# A nanobody on the sheet and helix of a ribosomal subunit interface protein

Let us begin with the surface that the binder covered. On this ribosomal subunit interface protein from Paracoccaceae, it ran across several β-strands, over their adjoining loops and onto a helix, mixing charged, polar and hydrophobic side chains.

The target sequence: MQKRRDDMQFQMNTGSDIHGDRHLVDDAEKIVTAALGHLAHRLSRLEVHLADVNGAKGGADDIRCTIEARPEGMKPLAVTHSDANAKAAMHGAAKKLRTLLDSEFGKLARR

The starting nanobody: QVQLVESGGGLVQAGGSLRLSCAASGFTFRIASMGWYRQAPGKEREFVAAIHTIVGITYYADSVKGRFTISRDNAKNTVYLQMNSLKPEDTAVYYCAVDDDGLLPYGLGPAYWGQGTQVTVSS

The two are predicted to dock like this:
Amino acid sequence: MQKRRDDMQFQMNTGSDIHGDRHLVDDAEKIVTAALGHLAHRLSRLEVHLADVNGAKGGADDIRCTIEARPEGMKPLAVTHSDANAKAAMHGAAKKLRTLLDSEFGKLARR
Amino acid sequence: QVQLVESGGGLVQAGGSLRLSCAASGFTFRIASMGWYRQAPGKEREFVAAIHTIVGITYYADSVKGRFTISRDNAKNTVYLQMNSLKPEDTAVYYCAVDDDGLLPYGLGPAYWGQGTQVTVSS
């Protein structure tokens, strides 16, 4: 049986203007790990930060998502994406993180 | 929409130190990474150091590791570059730079640049 990564820690932090609930936390882990695919198996920790950064002013892209990842054998990496709602912000950040991890793991493989 | 003001450049003897500051104003809530790039005459602009404003992760070019330290004061939207053990090859215009993706030094590059501050290291 091929051993899969099962010790990855996931943490979510929300800003004062975003009320975290169980659905948002469950959605966050599913959205982020799905976007990372098998790359998630090479991480020891994911930390998601959500904040409403434009609430009182209004406008587009009010929700900011930052994802910090701790890849095995590498220093931590982080990305940030803003969007109109929390799910969109998390999707966008996760896609940027995948691109960054693909690039950085590619560099290590060429060494 | 973001204004960056650098300070702290100047002339210094080799082996000396300088501390650069960059204060951001305007739409600072969208800033995710802040950093420093430099350009010597006749050369392309190159990455020096960056810090993620939310999680505090730092990155350094290999040529400055161990000599330069980047830090931030998020309350003032200010980033600092402490430059120690300066060498003549560190002579350049140093530019403050920011992005909204948190990807510095990666990605498509900074969204906003400062005007630059000259650092000259004499032997």
């Amino acid at each position: 049986m091929q051993k899969r990564r099962d010790d990855m820690q996931f943490q979510m932090n929300t800003g004062s203007d975003i009320h975290g609930d169980r659905h948002l936390v469950d959605d966050a882990e599913k959205i982020v790990t799905a976007a990372l695919g098998h790359l998630a198996h090479r991480l020891s920790r994911l930390e998601v930060h959500l904040a409403d950064v434009n609430g009182a002013k209004g406008g587009a892209d009010d929700i900011r998502c930052t994802i910090e990842a701790r890849p095995e054998g590498m220093k931590p990496l982080a990305v940030t994406h803003s969007d109109a709602n929390a799910k969109a912000a998390m999707h966008g950040a996760a896609k940027k993180l995948r691109t960054l991890l693909d690039s950085e793991f590619g560099k290590l493989a060429r060494r | 929409q973001v204004q960056l003001v650098e300070s702290g450049g100047g002339l210094v003897q080799a082996g000396g130190s300088l501390r650069l500051s960059c204060a951001a104003s305007g739409f600072t809530f969208r800033i995710a990474s802040m950093g420093w790039y430099r350009q010597a005459p006749g050369k392309e602009r190159e990455f020096v150091a960056a810090i993620h404003t939310i999680v505090g992760i730092t990155y350094y070019a290999d040529s400055v590791k161990g000599r330069f330290t980047i830090s931030r004061d998020n309350a003032k939207n200010t980033v600092y570059l402490q430059m120690n053990s300066l060498k003549p090859e560190d002579t350049a215009v140093y530019y403050c730079a920011v992005d909204d993706d948190g990807l510095l030094p990666y990605g498509l590059g900074p969204a906003y640049w400062g005007q630059g501050t000259q650092v000259t290291v004499s032997s």

Residues are numbered sequentially along each chain, without an antibody numbering scheme. Every structure and every effect on binding described here was computed, and none was measured. A script chose the changes, building each candidate on the running best.

## CDR2 on the sheet, CDR3 on the helix

We start with I54V/D100R. The binder's I54, in CDR2, lay against target R64 and T66, while its D100, in CDR3, only grazed target T80. This variant was predicted to bind more strongly than the starting design and became the running best. V54 kept T66 and traded R64 for H49, and R100 still only grazed T80. The shorter side chain may have fitted the sheet better, although the changes were not tested separately.

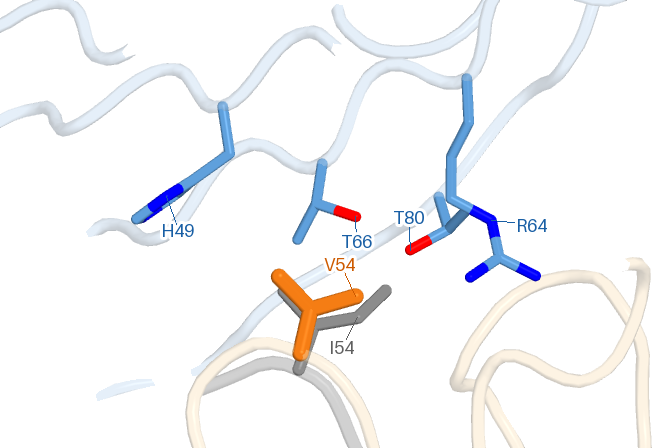
I54V near target H49, R64, T66 and T80, with the old side chain gray, the new one orange and target residues blue. The close-ups each come from a single predicted structure, whose polar contacts are dashed; the text goes by what most predictions agree on, which may be fewer bonds.

Next came H52F/Y106W. Binder H52, in CDR2, touched target T66 and A78 and hydrogen-bonded to T80, while Y106, in CDR3, rested on the helix at L100 and E104. The pair seemed to hurt predicted binding. The nanobody shifted, leaving F52 on A78, V79 and T80, and W106 on L100 alone. CDR1 gained some contacts, but binder A32 and D101 lost their hold on T80. Either larger ring could have pushed the binder out of register.

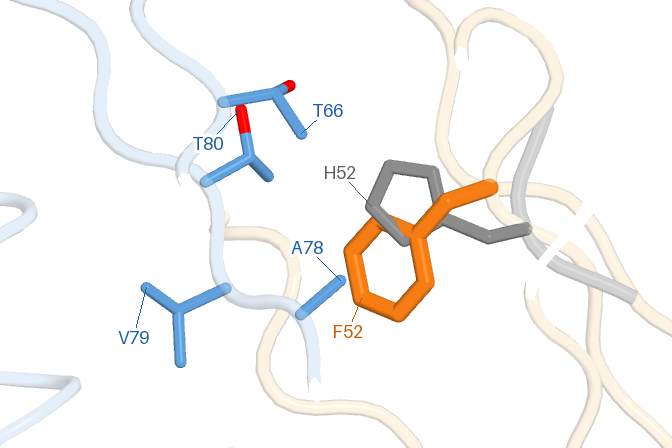
H52F with target T66, A78, V79 and T80.

Y59R/Y106F replaced two binder tyrosines, Y59 against target K75 and Y106 against L100 and E104. Carrying these changes, the modelled complex appeared far less stable than the running best. No reliable pose emerged. An arginine beside K75 might be repelled, and phenylalanine lacks tyrosine's hydroxyl, but we cannot tell which mattered.

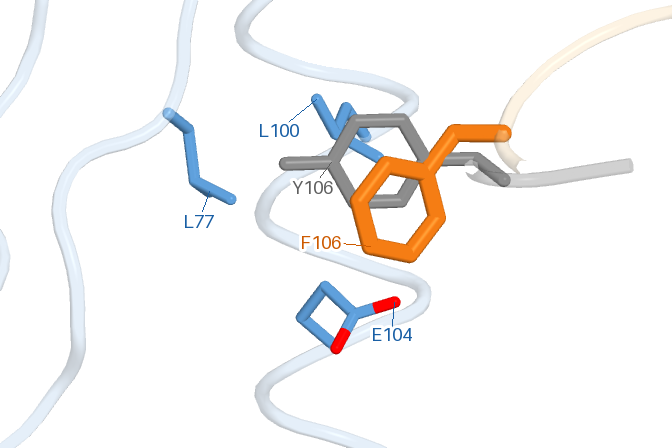
Y106F with target L77, L100 and E104.

I31Y/Y106N changed the same helix contact along with I31 in CDR1, which made a backbone hydrogen bond to target R64. The variant was predicted to be a much weaker binder. It could not be placed with confidence. Asparagine would cover little of L100, and a tyrosine might have crowded CDR1.

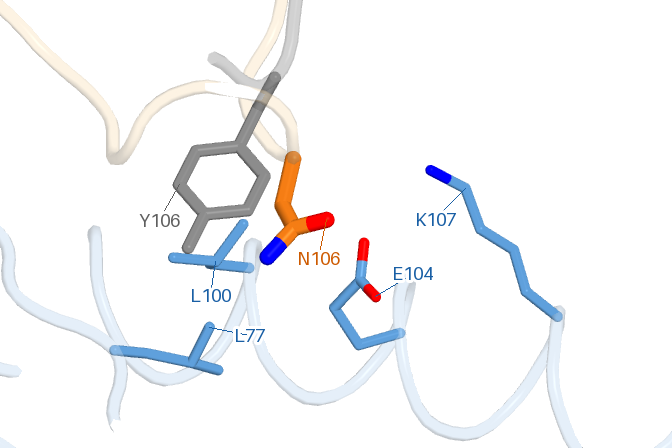
Y106N with target L77, L100, E104 and K107.

H52N was a single change, to the histidine that touched target T66 and A78 and hydrogen-bonded to T80. It seemed to help predicted binding and was carried forward. N52 merely brushed A78, while binder Y106 regained a contact with target L77 that it had in the starting design. So the hydrogen bond was dispensable, and a smaller residue perhaps let the surrounding loops settle better.

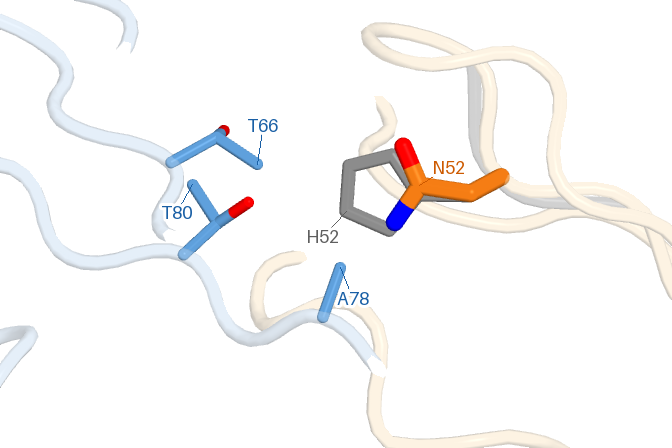
H52N with target T66, A78 and T80.

## The target's loops and the nearby helix

In F29K/I57F, binder F29 of CDR1 had no persistent contact, whereas I57 of CDR2 nestled against target E68, P76 and L77. The modelled complex appeared less stable than the running best. K29 formed a salt bridge with target D61, F57 added A78, and Y106 reached M74, but binder A32 lost T80 and V55 lost H49. The new contacts may have come at the price of a poorer seat on the sheet.

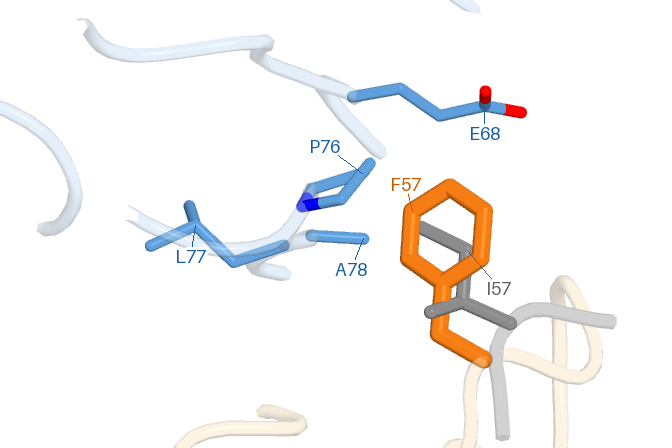
I57F with target E68, P76, L77 and A78.

Y106A removed the binder ring that spanned target L77, L100 and E104. This candidate was predicted to bind far more weakly than the running best. The alanine only skimmed S103, and although N52 and Y59 found new contacts around A78, binder D101 lost its backbone hydrogen bond with T80. With the change isolated, we can infer that the tyrosine helped anchor CDR3, probably by covering both leucines.

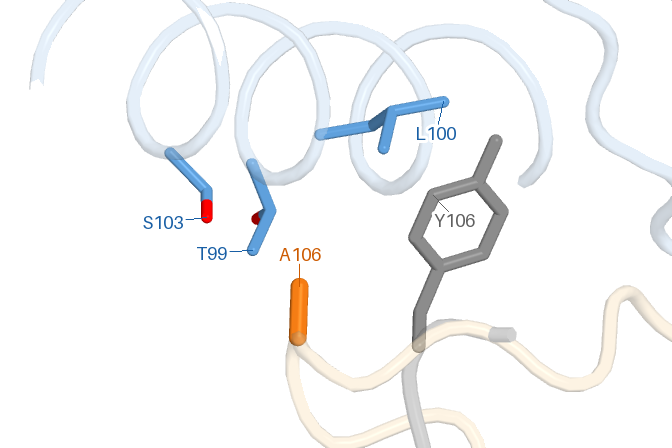
Y106A near target T99, L100 and S103, with the old binder laid onto the new pose.

## CDR1 and CDR2 along the strands

F29K/V55T paired a change at the largely unengaged F29 with one at binder V55, which leaned on target H49. Together they seemed to hurt predicted binding severely. The model found no convincing pose. Threonine is about valine's size but replaces a methyl with a hydroxyl, which may be costly to bury.

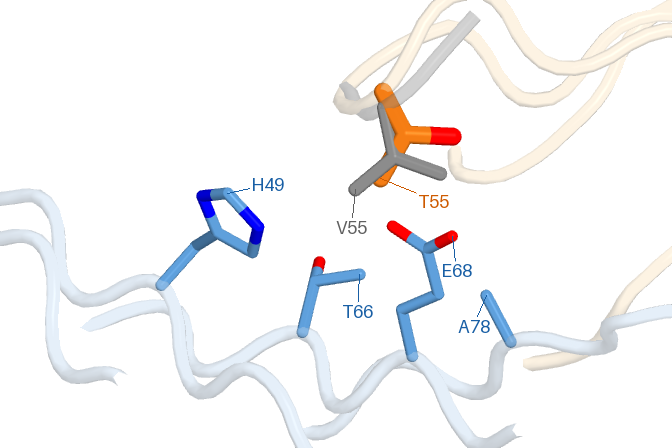
V55T near target H49, T66, E68 and A78, with the variant laid onto the earlier design's pose.

I31F/T53L enlarged a residue in CDR1 and another in CDR2, neither of which had a lasting target contact at this point. With both changes, the computed complex appeared far less stable. Its pose was uncertain, and lost contacts offer no explanation. The extra bulk might have altered the shape of the loops.

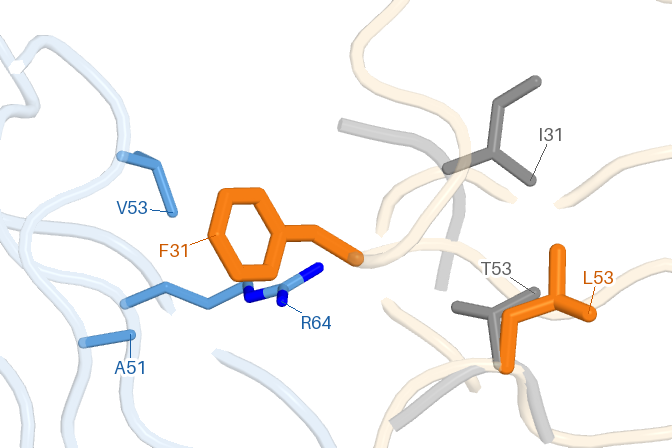
I31F/T53L near target A51, V53 and R64, with the variant laid onto the earlier design's pose.

V54K/V55Q replaced the binder valines resting on target T66 and H49, respectively. The variant was predicted to be a far weaker binder than the running best. No dependable pose was found. Long polar side chains plausibly suited this spot poorly, and the lysine would have brought a positive charge near target R64.

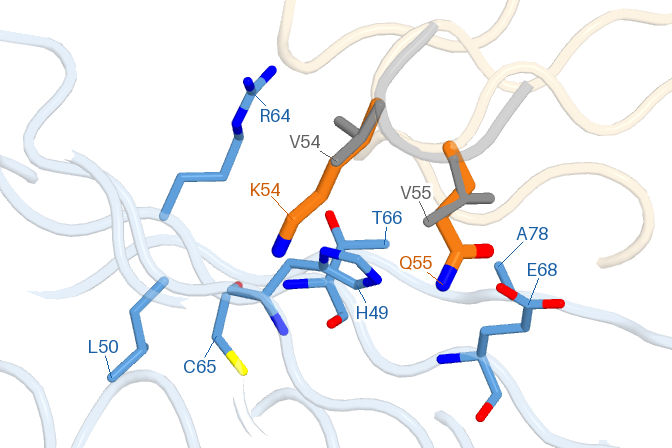
V54K/V55Q near target H49, R64, T66 and E68, with the variant laid onto the earlier design's pose.

## Around T80 and across the sheet

D101F changed the CDR3 aspartate that paired backbone to backbone with target T80 and formed a salt bridge with K96. This one change seemed to damage predicted binding greatly. The binder no longer had a well-defined position. Phenylalanine cannot supply the charge, and its bulk may also have disturbed the backbone pairing.

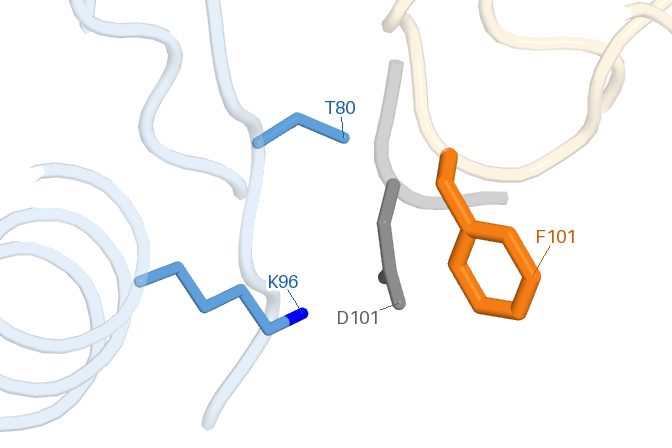
D101F with target T80 and K96.

V55T/I57F altered the binder's contact with target H49 and its contact with E68, P76 and L77. The modelled complex appeared much less stable than the running best. It had no trustworthy pose. Added polarity at one position and added bulk at the other may have unseated CDR2.

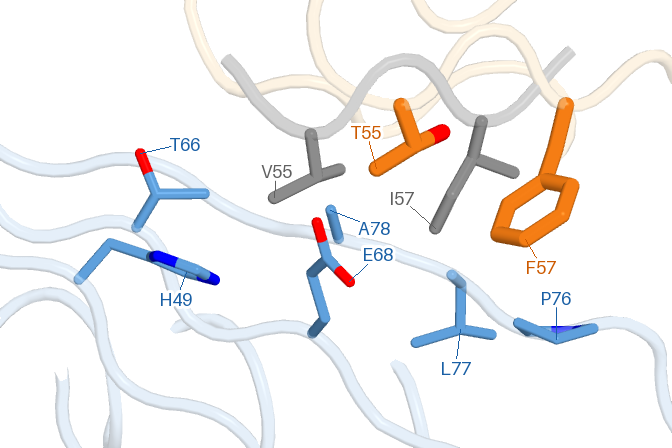
V55T/I57F with target H49, T66, E68, P76, L77 and A78.

F29K/A111F changed two binder residues without regular target contacts, in CDR1 and CDR3. This variant was predicted to bind more strongly and became the running best. K29 lay against target V53 and made a backbone hydrogen bond to R64, while F111 made no consistent contact. CDR1 may have settled better, though neither change was isolated. The earlier setbacks with F29K therefore perhaps came from its partners, I57F and V55T.

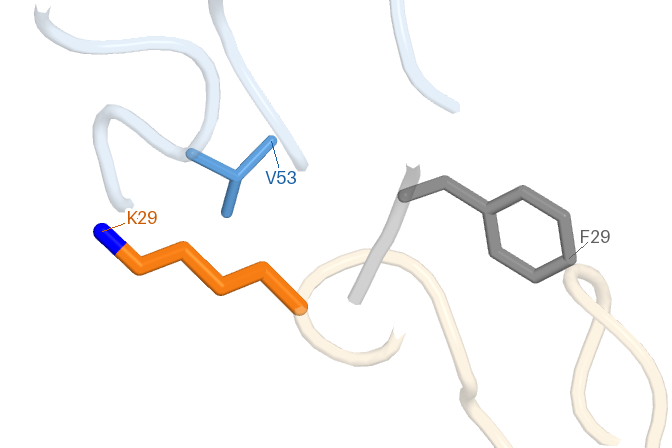
F29K beside target V53, with the old binder laid onto the new pose.

I57F/L108G changed the isoleucine on target E68, P76 and L77, and a CDR3 leucine that just reached L100. The combination seemed to hurt predicted binding. F57 kept the same partners, and G108 had no stable contact. Despite some new packing elsewhere in CDR3, binder V54 and V55 lost H49, K29 lost its bond to R64, and R30 came close to that like-charged arginine. The ring may have levered CDR2 away, although the glycine could also have contributed.

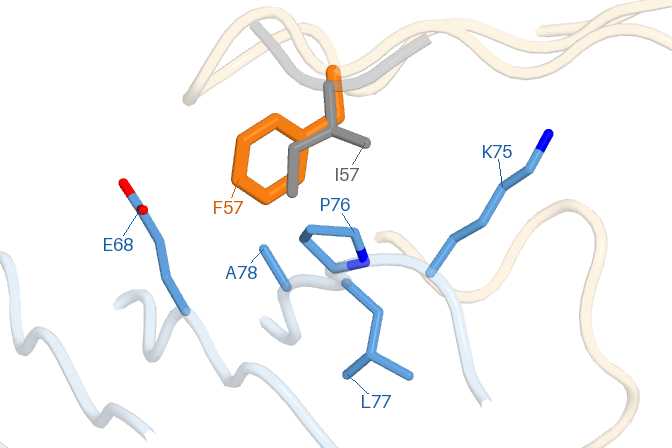
I57F with target E68, K75, P76, L77 and A78.

I57Q/D101Y changed that same isoleucine and the aspartate that held target T80 and K96. Carrying the pair, the computed complex appeared far less stable. No credible pose remained. As with D101F, a ring replaced the charge, which may have been enough whatever the glutamine did.

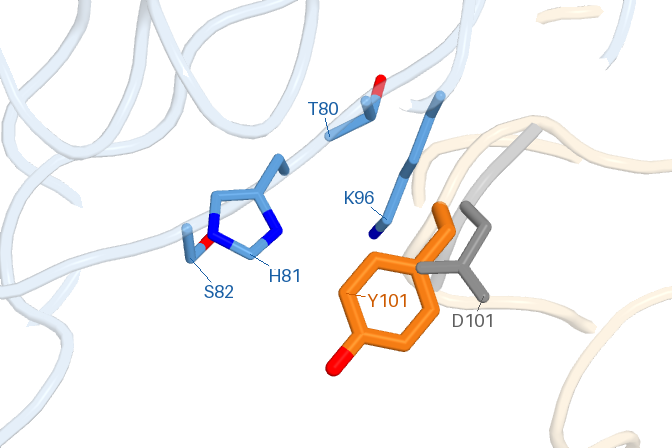
D101Y near target T80, H81, S82 and K96, with the variant laid onto the earlier design's pose.

In V55T/T58P, binder V55 touched target H49 and E68, and T58 made a backbone hydrogen bond to K75. The variant was predicted to be a weaker binder than the running best. P58 preserved that bond, but T55 kept only E68. Losing H49 was a plausible cause, consistent with the other V55T candidates, though proline might also have strained the loop.

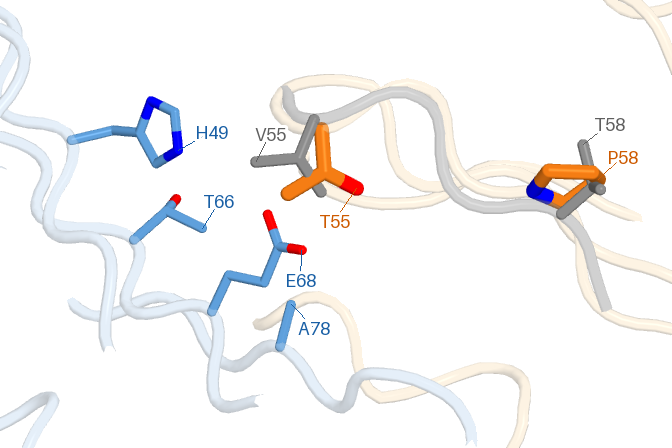
V55T/T58P with target H49, T66, E68 and A78.

## What this target wants

The best design overall carried F29K/H52N/I54V/D100R/A111F. It had a confidently modelled interface and was predicted to bind far better than the starting nanobody.

Its sequence: QVQLVESGGGLVQAGGSLRLSCAASGFTKRIASMGWYRQAPGKEREFVAAINTVVGITYYADSVKGRFTISRDNAKNTVYLQMNSLKPEDTAVYYCAVDRDGLLPYGLGPFYWGQGTQVTVSS

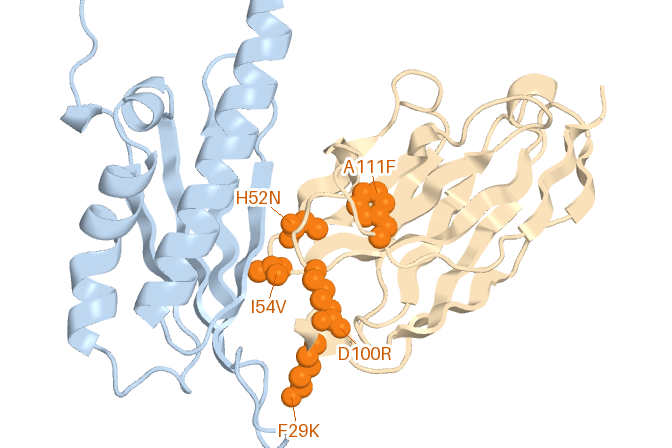
The final complex, with the target pale blue, the binder pale orange and the side chains that differ from the start as orange spheres.

The predictions favor two anchors in CDR3: an aspartate at binder position 101, pairing with target T80 and K96, and a tyrosine at 106, lying on L100 and E104. Single changes support both.

In CDR2, they favor a small asparagine at 52. With less certainty, since these changes came in pairs, they favor compact hydrophobic residues: valines at 54 and 55 over target H49, T66 and E68, and isoleucine at 57 against P76 and L77. Binder T58 and Y59 held the loop at K75. CDR1 completed the interface, with K29 at target V53 and R64, R30 at D61 and A32 at T80.

The predictions argue against aromatic residues at binder position 101 and against stripping the ring from 106. More tentatively, they discourage polar residues at 54 and 55 and larger rings at 31, 52 or 57. Added contacts did not make up for it when a candidate lost its hold on target H49 or T80.